# Substitution series in a minibinder against farnesyl diphosphate synthase

The target is farnesyl diphosphate synthase from Aerococcaceae.

Target sequence: MKALNTNKLRVRFEEALDQYVKQSATDIELLKPMLYSLKGGGKRVRPLLLLSVLRLNQHKSVELGLSTAIALEYIHTYSLIHDDLPAMDNDDLRRGQPTSHIQFDEATAILTGDALLTDAFGVIAEDKNLRPKVRVKLLQALSRAAGSVGMVAGQLKDIQAEEQVISLDQLQEIHALKTGCLFNFAVEAGAVIAGLEAEKAHFKGFSDAFGIAYQIHNDLMDVQASEVETGKQTGQDAVLQKATYPSILGLEESYQALDEQMNLAEASLKQLTQRTGRPYMELMQFMEYLDVVR

Starting binder sequence: SKKKKNKLLYLYMALNSRFRRILLRLKDPKLRKEMKEIMEQLKEEFEEALEKGSDPPPVDYKISDPKVQKEIKKTIKEVMKDYDNF

A model of the two together, with the target as the first chain:
């Protein structure tokens, strides 16, 4: 079985991102911090999801998704820059590198995030390879996913929940907004560009499961990373800093929750494969990387 | 045909995902090695079937631990039921 090969998609995306940023940005004082954050070593999961949904359709060119994938990565990157600020998470490092406000300064980081957020909509609006009606749909979807009814609302709820005991339902609402909305946009955008809007519910079923699994995975990896650093089992220590799946459910129940999301994703992809006649089961490979050693 | 290949793809991806979950829960290095060998055999047999567009290969795998063997058989039964209804 050949795995879904995302290497070519990633290479093509990186080329398109670099070209677009360098051609569109005219002020070197914004170009530098934009490139610093955009090229900071991300795995490009959100762009790759979007482009994979489009590629597996097999009727439309992956090139049609590049501008929207870039816009999505602009939004994702802006959110990281702003989340790291002293007024927010107050982080000095991300992916082992100085955060934007440490590398430059707070004002530059704020303005760089503003530029990425604003420009993301221009990236889609200016793409003349997309029909105007498709561009409007994508802009509306991105605004809802990233704005006051999506990611930003989730980030605010996450801040307000800091150092509080919250229910699983509350944690799930926070993650569905803060993290899940952009994954939903990635998959929805790929489907819209592919002309598969009739299958919207099944695409959403997959992206919801992926988003939840993604968060459970990250929480479990944080437990494992802390255990390596201390040489002790640290499931209880994760509770001390933030509401997480292990802190609310316990470690074993978090593994069970992850298994549930794997099953839901599989069921949604089964439906998509059956209904479209396209090999959407290959998206199960994205779920595979979210499982953990137990 | 495309439909037959997609059915086979479903069967492989579902079995692979669930067998991986079993593997990731195993602590005993011997059992982990046996499970990895099962997953490699699964991959090889299904790659051949997908290339040819043939019927699924027999999914009957042996492991030395009876508890793990029972879980593998249960998993195969569940996935095959869904495959038959695909």

All structures and changes in binding described here are computational predictions, not laboratory measurements.

## 1. Asp82→Gly

Placed in the starting design, which is the initial reference, Asp82→Gly shifts predicted binding very unfavorably. Asp82, in binder helix 3, lies just within reach of target Lys270, and the glycine variant cannot be placed reliably on the target. The carboxylate may supply an electrostatic attraction that matters more than this marginal contact suggests.

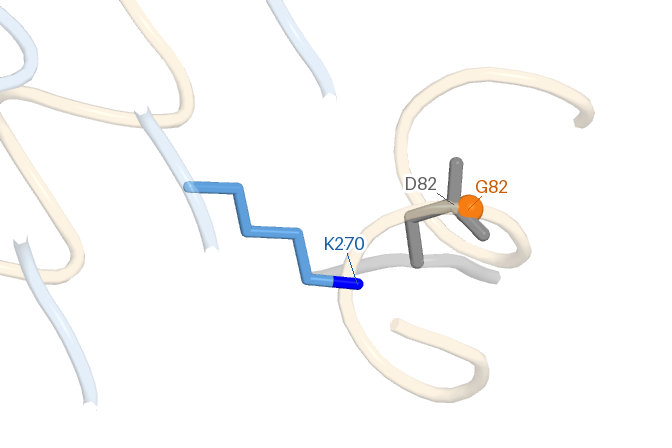
Asp82→Gly overlaid on the reference pose near target Lys270, with the old side chain in gray, the new residue in orange and target residues in blue. These views use one predicted model apiece and draw its polar contacts as dashes; the text goes by what most predictions agree on, which may be fewer bonds.

## 2. Ser17→Glu

With Ser17→Glu, predicted binding gets much worse. Ser17, in binder helix 1, only grazes target Met284, and no dependable complex emerges with glutamate. A longer, charged side chain may be hard to accommodate beside the nonpolar methionine, and the reference keeps its serine.

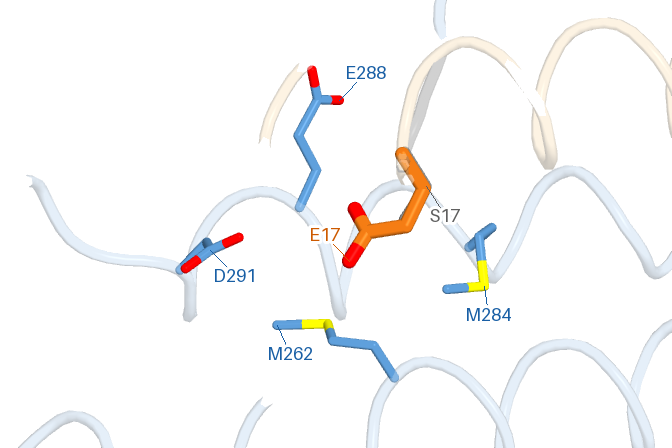
Ser17→Glu overlaid on the reference pose, with target Met262, Met284, Glu288 and Asp291.

## 3. Lys27→Asp

The Lys27→Asp variant is predicted to underperform the reference by a wide margin. Lys27, in a binder loop, hydrogen-bonds to the backbone of target Arg294, whereas the variant's placement is uncertain. Shortening the side chain and reversing its charge may disturb this contact with the end of the target chain, although the contacts do not establish the cause.

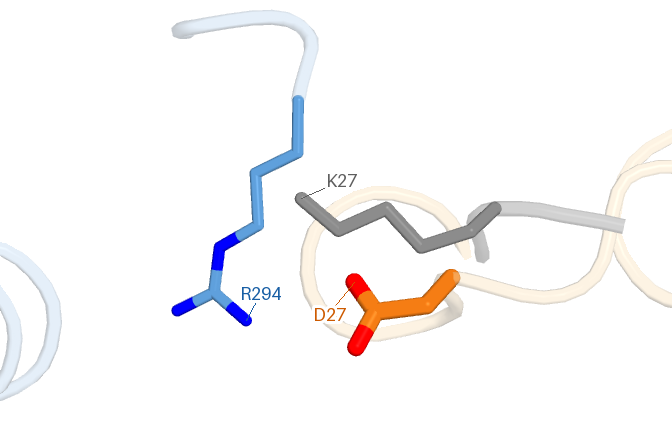
Lys27→Asp with target Arg294.

## 4. Leu24→Asn

Calculations indicate that Leu24→Asn strongly disfavors complex formation. Leu24, in binder helix 1, rests against target Asp291, Val292 and Val293, and its backbone hydrogen-bonds to that of target Arg294. The variant has no well-defined binding mode. Polar asparagine is probably a poor partner for the valines, and losing that packing could also unsettle the backbone pairing.

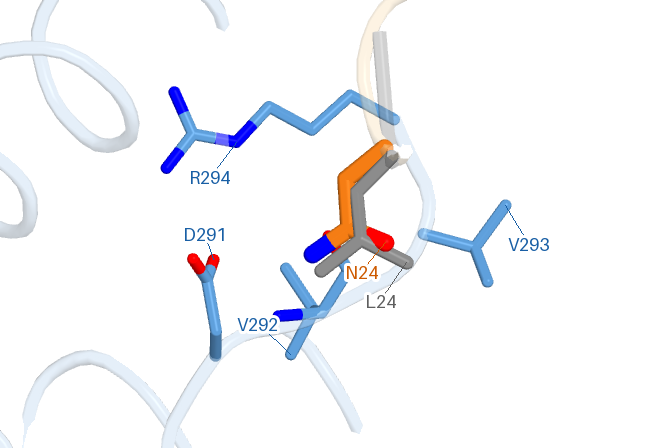
Leu24→Asn overlaid on the reference pose, with target Asp291, Val292, Val293 and Arg294.

## 5. Leu24→Arg

Leu24→Arg is flagged for a large predicted loss of affinity. Leucine's packing against the target's C-terminal loop again gives way to an unresolved pose, even though arginine could in principle pair with target Asp291. Since both a small amide and a long cation fare badly, the position appears to need a hydrophobic side chain, and Leu24 stays.

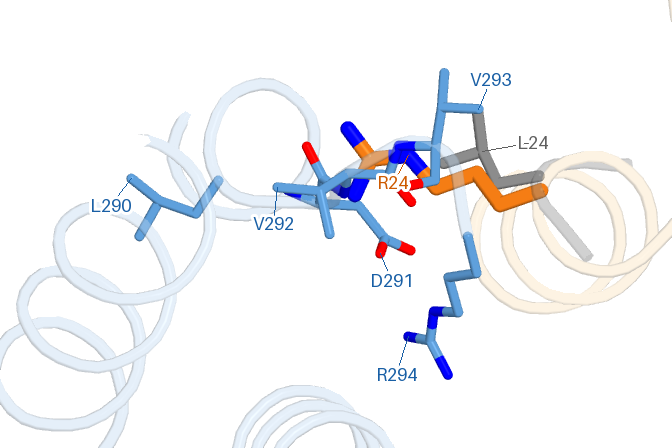
Leu24→Arg overlaid on the reference pose, with target Leu290 through Arg294.

## 6. Asp82→Asn

Asp82→Asn is predicted to be strongly affinity-reducing. The light contact between binder Asp82 and target Lys270 is replaced by a complex too uncertain to interpret. Asparagine keeps roughly the shape of aspartate but, like glycine, is neutral. The two substitutions together suggest that negative charge is the useful property here.

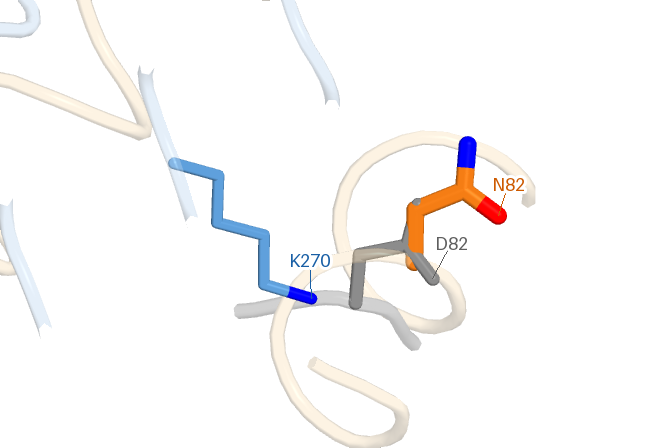
Asp82→Asn overlaid on the reference pose, with target Lys270.

## 7. Phe86→Trp

Placed in the reference, Phe86→Trp shifts predicted binding very favorably. Phe86, the binder's C-terminal residue, lies against Lys270, Thr273 and Gln274 on a target helix. Tryptophan preserves this packing and adds a hydrogen bond from its own backbone to target Gln274. The larger ring may cover the aliphatic parts of these side chains more fully and seat the terminus where that bond can form. This variant becomes the reference.

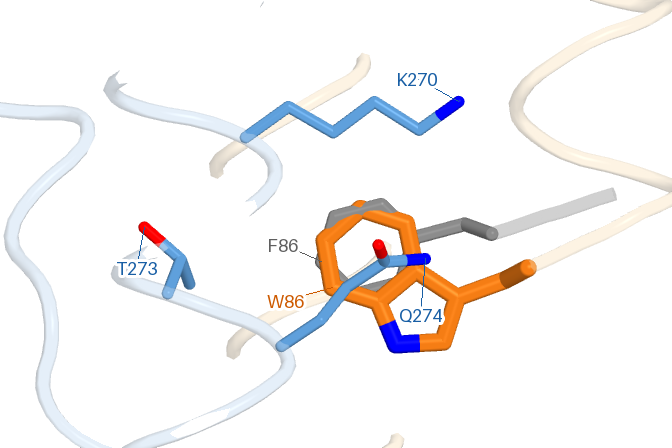
Phe86→Trp with target Lys270, Thr273 and Gln274.

## 8. Arg25→Met

With Arg25→Met, modelled binding gets much worse. Arg25, in binder helix 1, forms a salt bridge with target Asp259 and lies against target Arg294 despite their like charges. Methionine loses the bridge and only brushes Arg294, while binder Met13 loses its contact with target Gln285. The salt bridge and packing apparently outweigh any repulsion between the arginines.

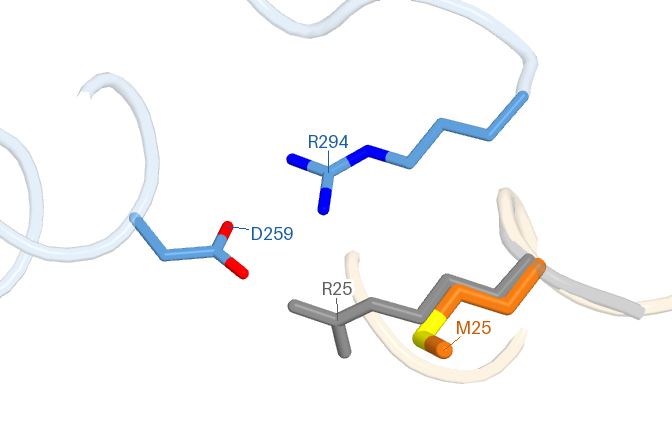
Arg25→Met with target Asp259 and Arg294.

## 9. Asn6→Glu

The Asn6→Glu variant falls far below the reference in predicted binding. Asn6, in binder helix 1, contacts target Thr273 and hydrogen-bonds to the backbone of target Gly277. Glutamate touches Gly277 without forming that bond and leaves Thr273. A likely explanation is that an amide can donate a hydrogen bond to a backbone carbonyl, whereas a carboxylate cannot.

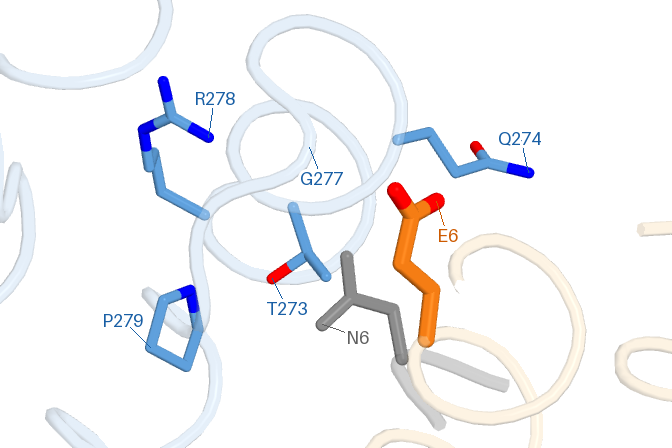
Asn6→Glu with target Thr273, Gln274, Gly277, Arg278 and Pro279.

## 10. Arg20→Lys

Calculations indicate that Arg20→Lys strongly disfavors the complex. In the reference, Arg20 of binder helix 1 lies along target Glu288 and hydrogen-bonds to its backbone. Lysine retains the bond but not the packing. Binder Met13 also loses target Gln285, and binder Glu47 loses its hydrogen bond to the backbone of target Met1. Positive charge alone seems insufficient, perhaps because the flat guanidinium group offers a contact surface that lysine lacks.

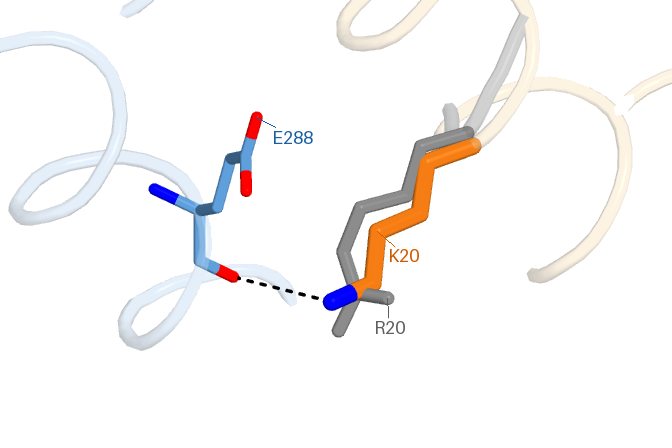
Arg20→Lys with target Glu288.

## 11. Tyr10→Leu

For Tyr10→Leu, the prediction points to a large loss of affinity. Tyr10, in binder helix 1, sits against target Lys270 and Met281, and the leucine variant yields no trustworthy pose. Leucine is hydrophobic but shorter and branched, so it may be unable to span these residues as the aromatic side chain does. The reference still carries only Phe86→Trp.

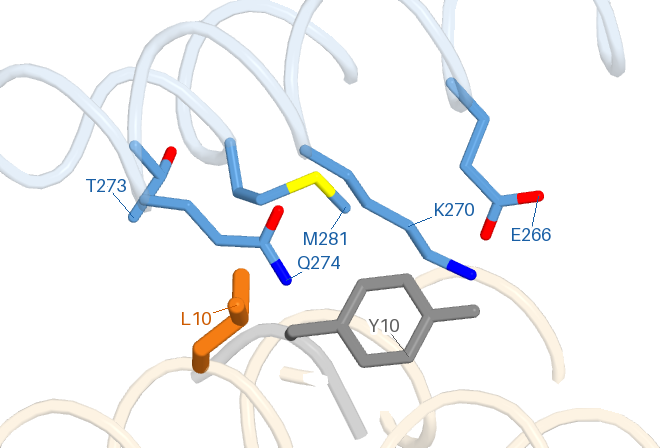
Tyr10→Leu with target Glu266, Lys270, Thr273, Gln274 and Met281.

## 12. Lys5→Tyr

Lys5→Tyr is predicted to be affinity-enhancing. Lys5, in binder helix 1, has no persistent contact with the target, whereas tyrosine hydrogen-bonds to the backbone of target Met1. Elsewhere, binder Arg20 gains a salt bridge with target Asp291, while binder Met13 loses target Gln285 and binder Glu47 loses its bond to the Met1 backbone. The more rigid tyrosine may hold the target's N-terminus better, though the distant salt bridge could also contribute. The variant, carrying Lys5→Tyr/Phe86→Trp, becomes the reference.

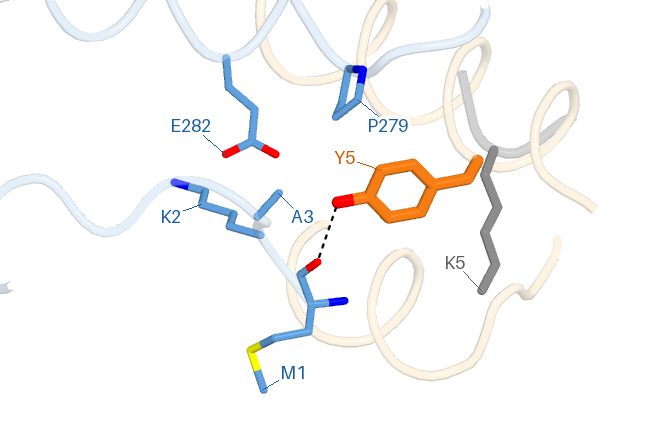
Lys5→Tyr with target Met1, Lys2, Ala3, Pro279 and Glu282.

## 13. Leu9→Gln

Introduced into the reference, Leu9→Gln shifts computed binding very unfavorably. Leu9, in binder helix 1, nestles against target Pro279, Met281 and Glu282. Glutamine keeps only Glu282, to which it adds a hydrogen bond. The salt bridge from binder Arg20 to target Asp291 and the contact of binder Trp86 with target Lys270 also disappear. The new polar interaction apparently does not compensate for the lost fit against proline and methionine.

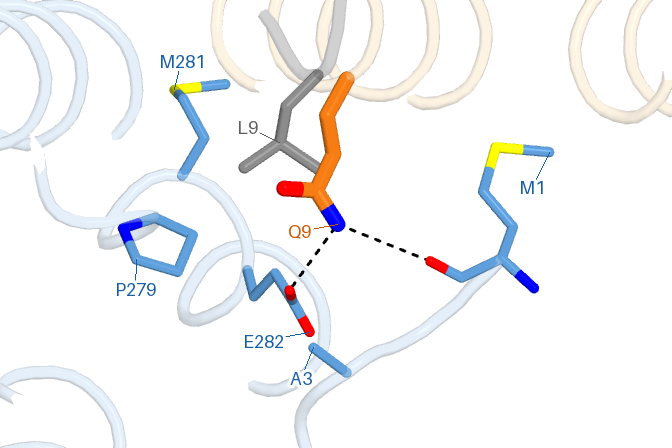
Leu9→Gln with target Met1, Ala3, Pro279, Met281 and Glu282.

## 14. Arg21→Gln

With Arg21→Gln, predicted binding gets worse. Arg21, in binder helix 1, rests on target Met262 and hydrogen-bonds to target Asn263 and the backbone of target Asp259. Glutamine keeps the Asn263 bond and touches Asp259, but loses the backbone bond and the Met262 packing. Target Met1 gains a contact with binder Met13 and loses its bond to binder Tyr5. The shorter side chain seems to reproduce only part of arginine's role.

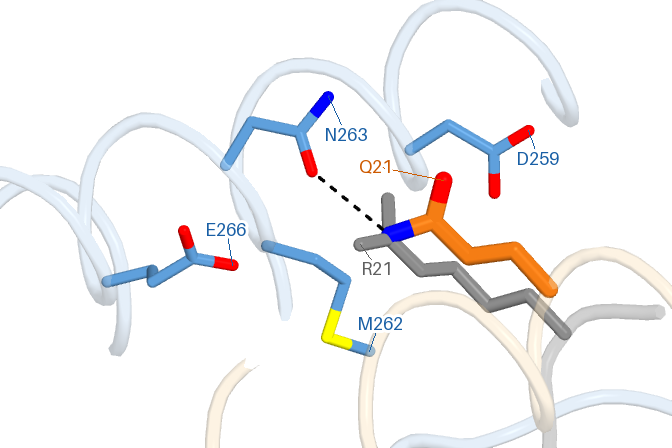
Arg21→Gln with target Asp259, Met262, Asn263 and Glu266.

## 15. Tyr12→Asp

The Tyr12→Asp variant roughly matches the reference in predicted binding. Tyr12, in binder helix 1, makes no lasting target contact in the reference, and aspartate forms a salt bridge with target Lys2. An ion pair with a presumably mobile, solvated chain end may offer little net benefit. The substitution is not carried forward.

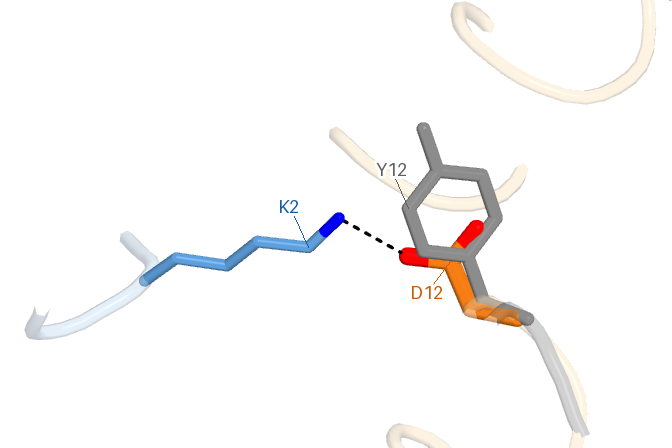
Tyr12→Asp with target Lys2.

## 16. Asn6→Glu

Calculations indicate that Asn6→Glu, now in the reference containing Tyr5, strongly disfavors complex formation. Glutamate keeps asparagine's contact with target Thr273 this time, but again lacks the hydrogen bond to the backbone of target Gly277. This loss, shared with step 9, points to the bond as the important feature.

The wider interface also shifts. Binder Tyr10, Met13 and Arg21 gain packing against target Glu266, Gln285 and Asp259, respectively, and binder Lys2 is no longer close to the like-charged target Arg278. Against this, binder Tyr5 loses its bond to target Met1, and binder Leu24 loses target Asp291.

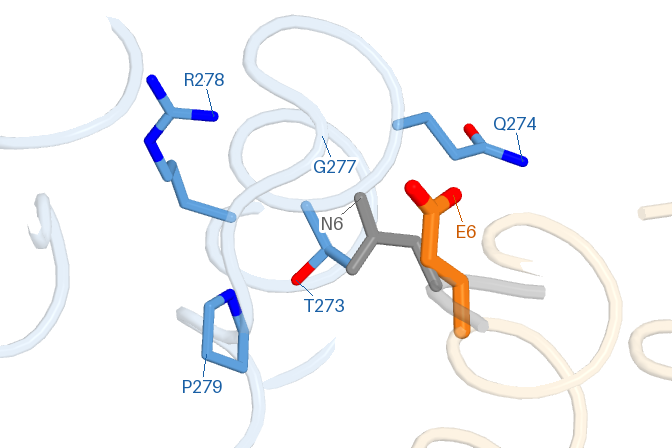
Asn6→Glu with target Thr273, Gln274 and Gly277 through Pro279.

## 17. Leu9→Phe

Leu9→Phe is flagged for a large drop in expected affinity. Phenylalanine retains target Glu282 but contacts target Met1 in place of Pro279 and Met281, and binder Tyr5 loses its bond to the Met1 backbone. The ring may be too bulky for the space leucine occupies. Glutamine gives up the same proline and methionine contacts, suggesting that both shape and hydrophobicity matter.

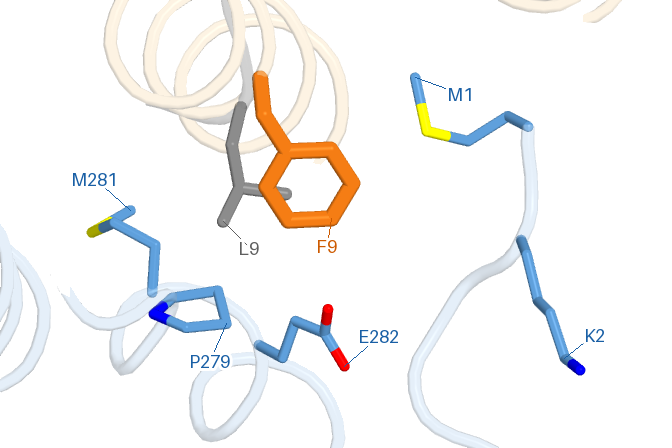
Leu9→Phe with target Met1, Lys2, Pro279, Met281 and Glu282.

## Final design

The best design carries Lys5→Tyr/Phe86→Trp. Its predicted binding is far better than that of the starting design, and its interface is modelled with confidence.

Final binder sequence: SKKKYNKLLYLYMALNSRFRRILLRLKDPKLRKEMKEIMEQLKEEFEEALEKGSDPPPVDYKISDPKVQKEIKKTIKEVMKDYDNW

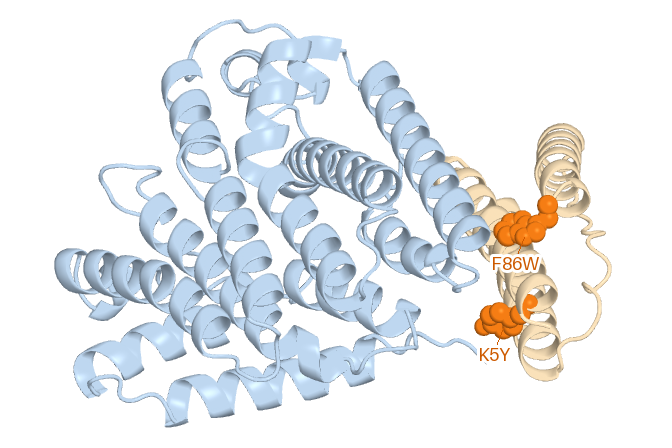
The final complex, with the target in pale blue, the binder in pale orange and the side chains introduced by Lys5→Tyr/Phe86→Trp as orange spheres.

## What the target wants from a binder

The predictions favor an interface carried by binder helix 1 and supported by the binder's C-terminal region. Its packing positions appear selective for shape: leucine at 9 against target Pro279 and Met281, tyrosine at 10 across target Lys270 and Met281, and leucine at 24 against the target's C-terminal loop. At position 86, tryptophan is strongly preferred to phenylalanine over target Lys270, Thr273 and Gln274.

The favored polar groups often engage the target backbone, as binder Tyr5 does at Met1 and binder Asn6 at Gly277. Arginines at binder positions 20, 21 and 25 combine packing with polar contacts around target Glu288, Asp291 and Asp259. The predictions also favor keeping binder Asp82, which forms a salt bridge with target Lys270 in the final model, along with the small Ser17 and the basic Lys27, although neither of these has a steady contact there.

The predictions argue against polar residues at binder positions 9 and 24, phenylalanine at 9, leucine at 10, acidic residues at 6, 17 and 27, and removal of charge at 21, 25 or 82. Even lysine for arginine at 20 is costly. An added polar contact does not by itself improve predicted binding, as Gln9 and Asp12 show. Both favored substitutions instead place a large aromatic residue that adds a hydrogen bond while leaving the main packing in place.